# A nanobody against an ABM domain-containing protein

The surface this nanobody covers is a stretch of helix beside an exposed β-strand and the loop leading into it. It belongs to an ABM domain-containing protein from Mariluticola halotolerans. All structures and binding outcomes here are computed predictions, and none comes from an assay.

Target: MMSNLRAAVATLFFALPSTGFAQDGTILVIASHPVIDYEQWRTVYDGFADEQRAGGVLEEEVLRDIENPNMVYVLHRFTDVAAANAYFASPVLQAGMKDAGVAGPPTIAIVRSAD

Starting nanobody: QVQLVESGGGLVQAGDSLRLSCAASGRTLSDYAVGWFRQALGKEREFVAVINWIDDSTYYTDSVKGRFTISRDNAKNTVYLQMNSLKPEDTAVYYCARPMWRIVNIATDESLYYYWGQGTQVTVSS

Numbering is sequential along each chain, not by an antibody scheme. At the start, the binder's CDR3 pairs backbone to backbone with target I108 and rests against the target's helical N85, F88 and A89. Each round mutates the best design so far and is compared with it.

## CDR3 along the helices and strand

Problem 1. What does M100->Y/S111->I, in CDR3, do to the starting design?

Solution. Computed binding goes up sharply, and both mutations are kept. The pose shifts: binder M100 lay against target N85, F88 and A89, whereas Y100 meets Q94. Binder S111 only grazed target V81 and N85, but the larger, nonpolar I111 covers N85, A86 and A89.

Binder W101 gains a hydrogen bond to the target's F88 backbone and contacts with L93 and M97. Binder L112 leaves target V81, and binder Y114 leaves N85. Better burial of the helical face probably helps, though neither mutation can be credited alone.

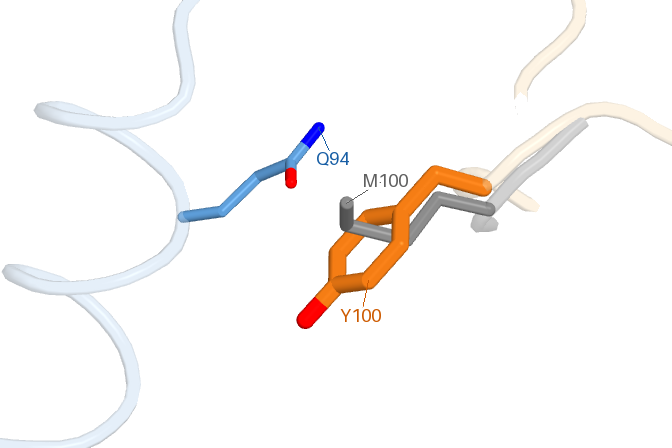
M100->Y near target Q94, with the old binder laid onto the new pose; the old side chain is gray, the new one orange and target residues blue. The close-ups each come from a single predicted structure, whose polar contacts are dashed; only those that persist from model to model count as bonds in the text.

Problem 2. How does R102->Q/V104->I, in CDR3, fare?

Solution. Predicted binding is essentially unchanged, so the pair is not kept. Like the arginine, binder Q102 touches target P105 and T107 and pairs with the P106 and I108 backbone; it adds a hydrogen bond to T107. Binder I104 retains valine's backbone bond to target I108 and its contact with A109. Main-chain pairing plausibly matters more here than these side-chain differences.

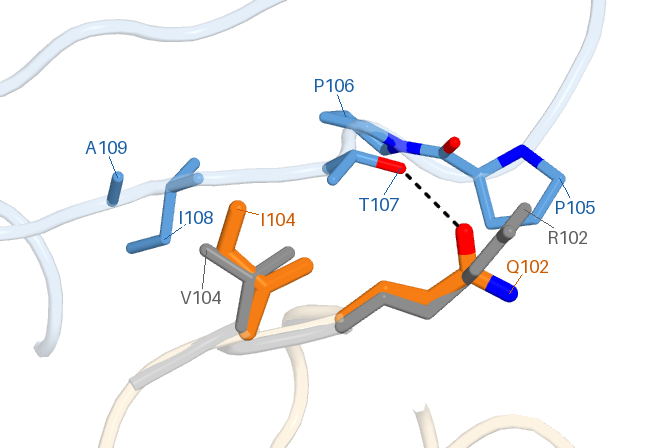
R102->Q/V104->I beside target P105, P106, T107, I108 and A109.

## CDR3 around target N85

Problem 3. What follows from D109->L/L112->Y, later in CDR3?

Solution. Computed binding goes down steeply, and the pair is dropped. Binder D109 had hydrogen-bonded to target N85, while binder L112 lay against N85 and I110. The variant has no reliable modelled placement, and this round cannot separate the two mutations.

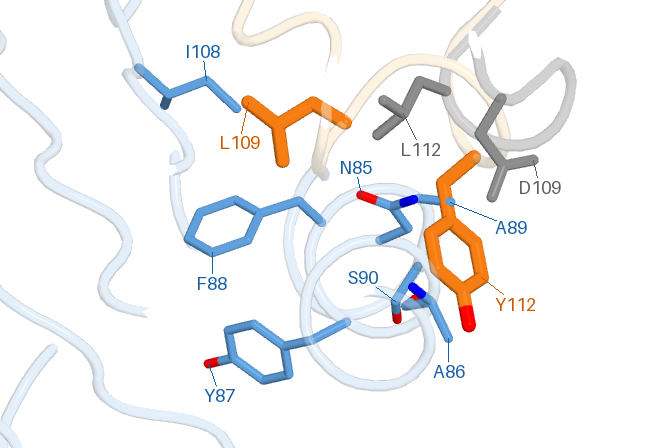
D109->L/L112->Y laid onto the earlier pose, near target N85, F88, A89 and I108.

Problem 4. What does D109->L do alone?

Solution. It is far inferior by the score and is discarded. Leucine is close to aspartate in size, but its side chain cannot accept a hydrogen bond from target N85. Losing that polar partner is a likely cause, although no dependable pose emerges to check it.

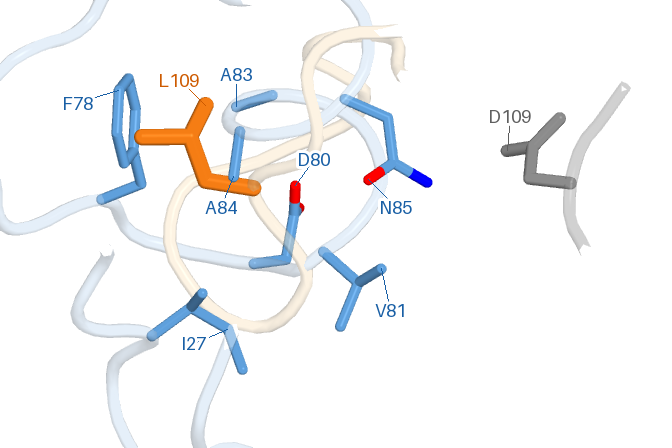
D109->L laid onto the earlier pose, near target V81, A84 and N85.

Problem 5. And what of L112->F alone?

Solution. Predicted binding is greatly reduced, so leucine stays. The complex is again poorly defined. Both aromatic replacements have come with large losses, suggesting that the space by target N85 and I110 suits a branched aliphatic side chain better than a rigid ring.

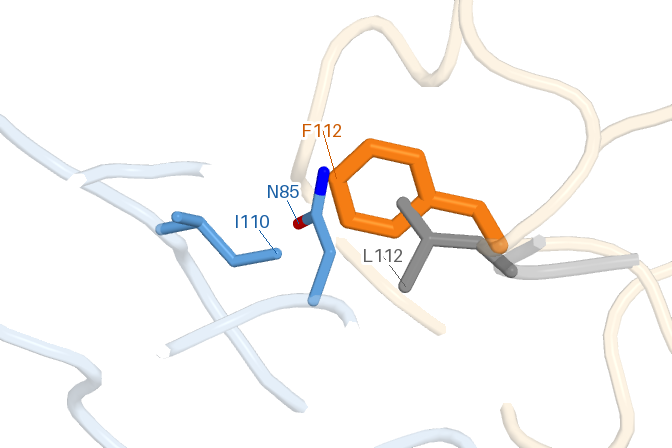
L112->F laid onto the earlier pose, beside target N85 and I110.

## The middle and margins of the site

Problem 6. How does W101->Y, in CDR3, compare?

Solution. Predicted binding is improved, and the mutation is carried forward. Binder Y101 keeps tryptophan's hydrogen bond to the target's F88 backbone and its packing against F88, M97, P106 and I108, giving up only L93. The smaller ring may sit more comfortably in this hydrophobic pocket between helices and strand, but the contacts alone do not explain the gain.

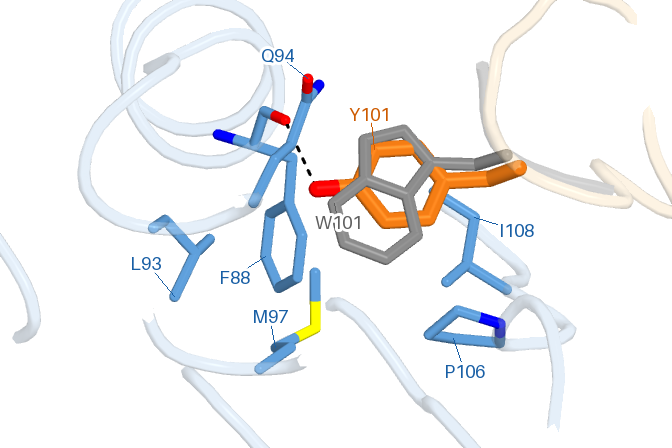
W101->Y among target F88, L93, Q94, M97, P106 and I108.

Problem 7. What happens with Y101->R at the same position?

Solution. Computed binding goes down a long way, and tyrosine remains. Arginine can donate hydrogen bonds, but it would put a flexible, charged group among target F88, M97 and I108. That mismatch may be why no convincing pose is found.

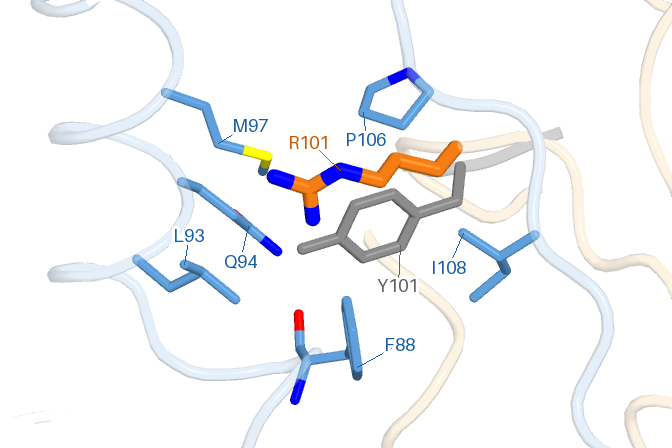
Y101->R laid onto the earlier pose, among target F88, M97, P106 and I108.

Problem 8. What is the effect of Y32->F/N105->H, in CDR1 and CDR3?

Solution. The variant is much inferior by the score and is set aside. Binder F32 settles against target P105, which tyrosine only brushed. Binder H105 touches target I110 but lacks the hydrogen bond that asparagine made to its backbone.

Binder V104 gains packing with target I108, and binder Y114 with Q94, while binder D109 loses packing with N85. The missing bond at the strand is a plausible cause, though the mutations are not separated here.

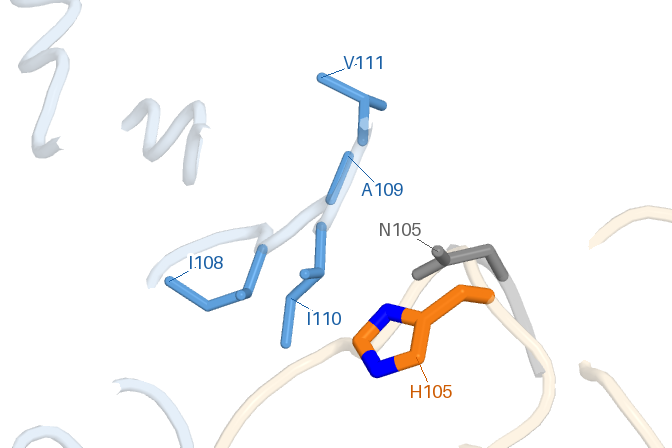
N105->H beside target I108, A109, I110 and V111.

Problem 9. How does Y114->T, at the end of CDR3, turn out?

Solution. It is superior by the score and joins the best design so far. Binder Y114 made only glancing contact with target Q94, and T114 has no lasting target contact. No new interaction accounts for the gain; a smaller side chain may let the loop settle more easily.

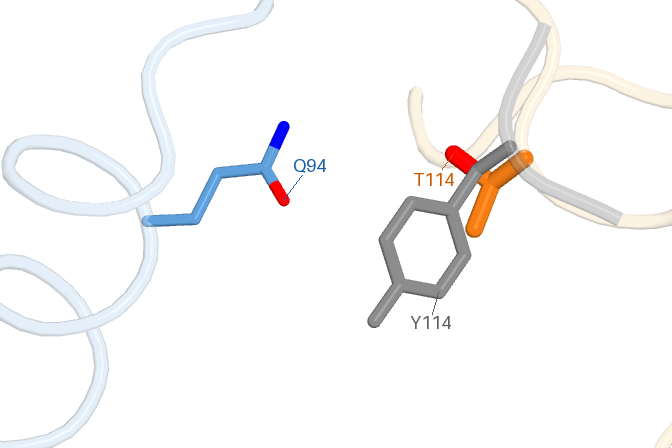
Y114->T with target Q94.

## CDR1, CDR2 and the pocket

Problem 10. What does S57->R, in CDR2, change?

Solution. Predicted binding is about the same, and serine stays. Neither side chain is in steady contact with the target, so the added charge apparently has no partner.

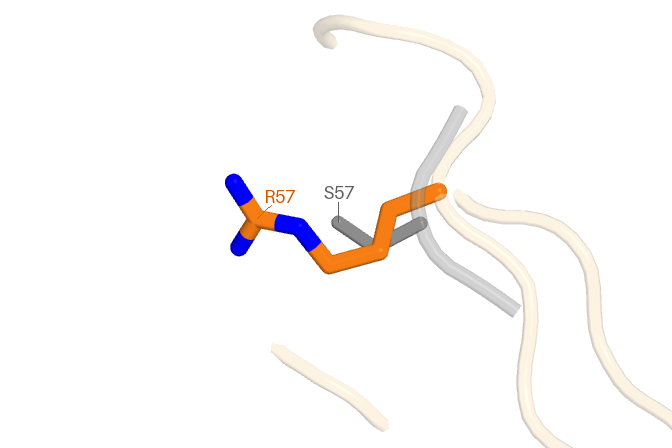
S57->R, with no target residue close enough to draw.

Problem 11. What about the combination Y32->F/S57->R?

Solution. Computed binding holds level, and neither mutation is adopted. Binder F32 again sits more closely on target P105, while binder R57 stays clear of the target. Phenylalanine seems tolerated, which points toward N105->H as the likelier problem in round 8.

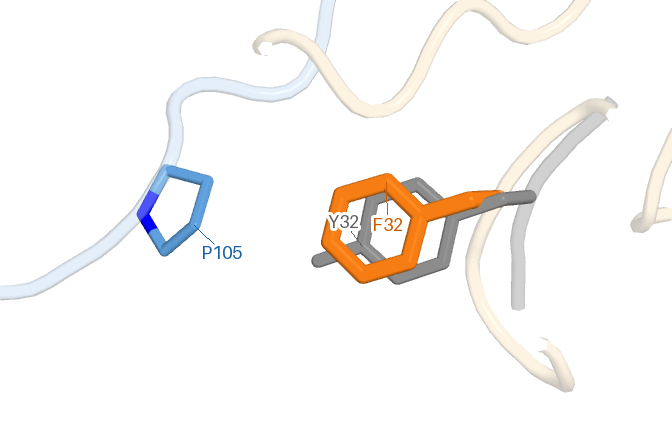
Y32->F beside target P105.

Problem 12. How does Y32->F/D55->E, in CDR1 and CDR2, perform?

Solution. It is comparable by the score and is not retained. Binder residue 55 has no steady target contact as either acid. Target P105 gains binder F32 and Y100 as neighbors but loses R102, an exchange that seems to bring no net benefit.

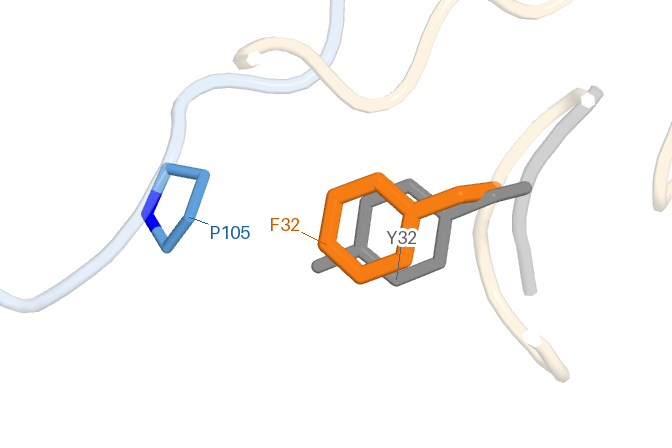
Y32->F and target P105.

Problem 13. What results from Y101->Q, in CDR3?

Solution. Predicted binding is heavily reduced, so Y101 is retained. The variant cannot be placed with confidence. Glutamine is neutral and can hydrogen-bond, yet it fares badly as arginine did, suggesting that the pocket by target F88 needs a broad aromatic face.

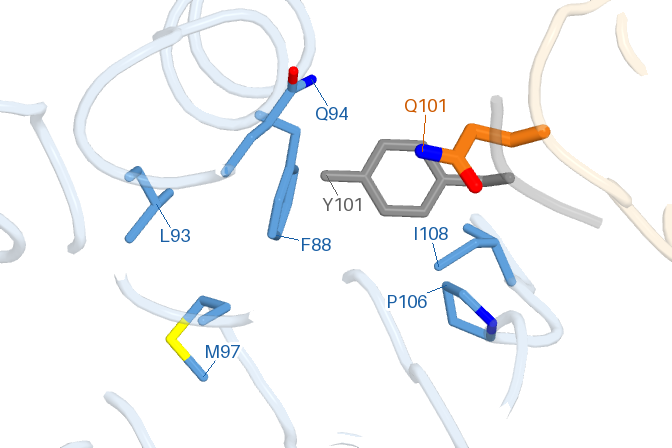
Y101->Q among target F88, M97, P106 and I108.

Problem 14. What does N52->I, in CDR2, bring?

Solution. Predicted binding is effectively unchanged, and asparagine stays. Neither residue holds a target contact, so the added hydrophobic surface presumably goes unused. Elsewhere, binder Y100 replaces R102 against target P105, and binder N105 gains contact with target A109.

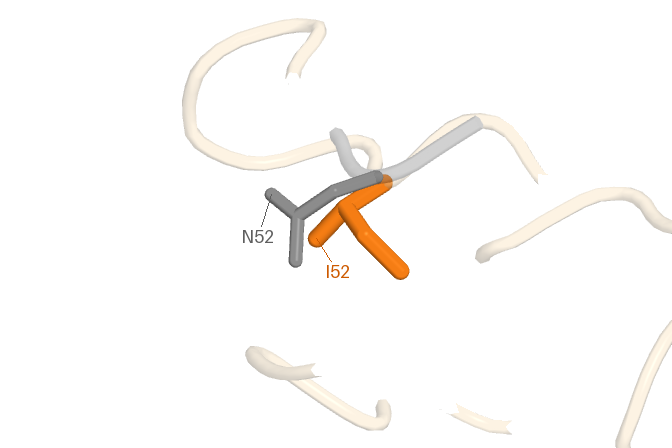
N52->I, with no target residue near enough to show.

## CDR3 from pocket to strand

Problem 15. How does Y101->R/N105->H fare?

Solution. Computed binding goes down markedly, and the pair is rejected. It replaces the binder side chains that hydrogen-bond to the target backbone at F88 and I110, and no trustworthy pose results. Y101->R alone caused a large loss earlier, so histidine's share is unknown.

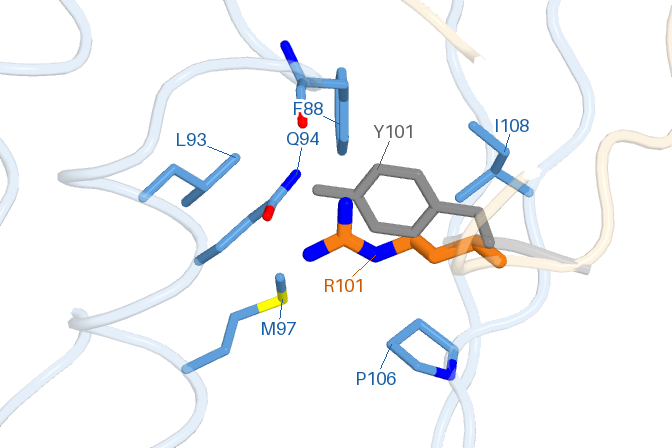
Y101->R laid onto the earlier pose, near target F88, M97, P106 and I108.

Problem 16. What does Y101->R do alone, now that the binder carries T114?

Solution. It is again far inferior by the score and is not kept. The placement remains uncertain, and the change at binder position 114 evidently cannot make up for removing the ring from the pocket.

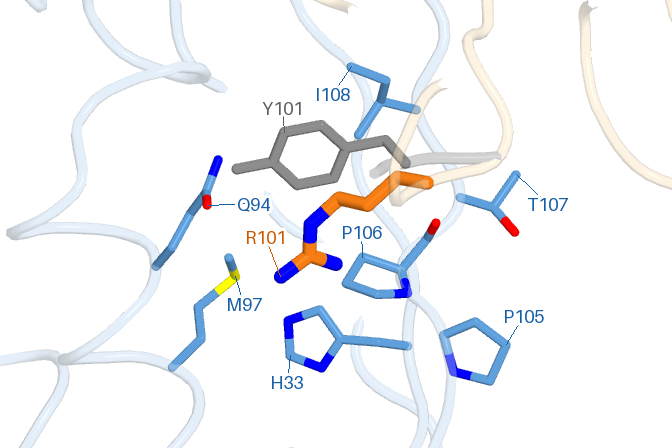
Y101->R laid onto the earlier pose, near target H33, M97, P106 and I108.

Problem 17. What is the outcome of R102->D, in CDR3?

Solution. Predicted binding is severely reduced, and arginine stays. Binder R102 lay along target P105 and T107 while pairing with the P106 and I108 backbone; the variant has no settled pose. Glutamine was tolerated in round 2, so positive charge appears dispensable. Aspartate's short reach, negative charge or weak preference for strands could be responsible.

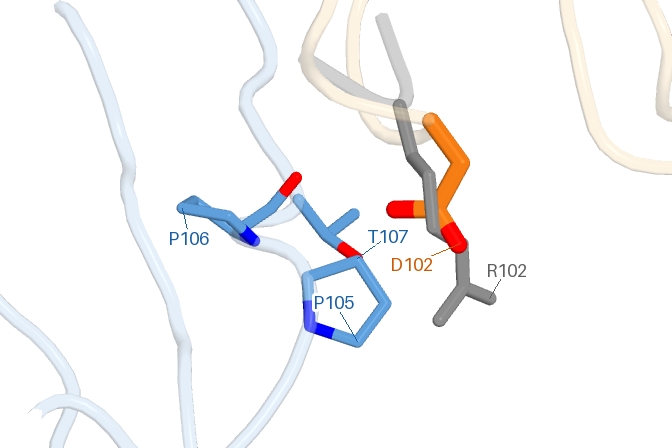
R102->D laid onto the earlier pose, beside target P105, P106 and T107.

## The whole interface

The best design overall carries M100->Y/W101->Y/S111->I/Y114->T. It is far superior to the start by the score, and its interface is predicted with confidence.

Final nanobody: QVQLVESGGGLVQAGDSLRLSCAASGRTLSDYAVGWFRQALGKEREFVAVINWIDDSTYYTDSVKGRFTISRDNAKNTVYLQMNSLKPEDTAVYYCARPYYRIVNIATDEILYTYWGQGTQVTVSS

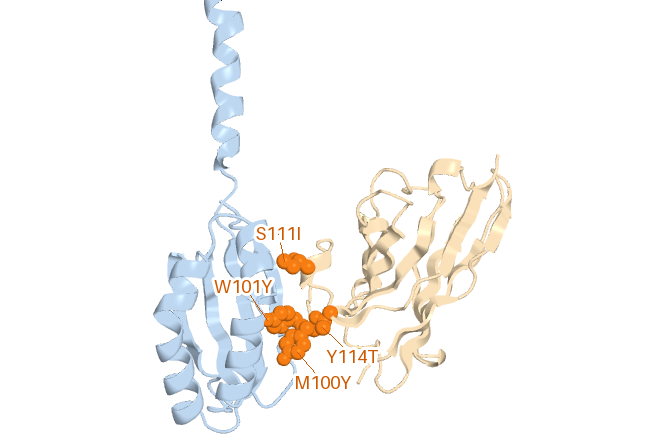
The final complex, with the target pale blue, the binder pale orange and side chains that differ from the start as orange spheres.

The predictions favor a CDR3 that pairs with the target's strand while covering the adjacent helices. Binder position 101 wants an aromatic hydrogen-bond donor by target F88, with tyrosine preferred to tryptophan. Binder residues 102 and 104 supply backbone pairing, accepting arginine or glutamine and valine or isoleucine respectively, while I103 rests on target I108. Binder N105 and D109 provide polar links to the target's I110 backbone and N85.

Binder Y100 and I111 are favored as a pair on the helices, along with leucine at 112 and the smaller threonine at 114. The tested mutations in CDR1 and CDR2 offer no predicted gain. In the binder, the predictions argue against arginine or glutamine at 101, aspartate at 102, leucine at 109, aromatic rings at 112 and, less certainly, histidine at 105.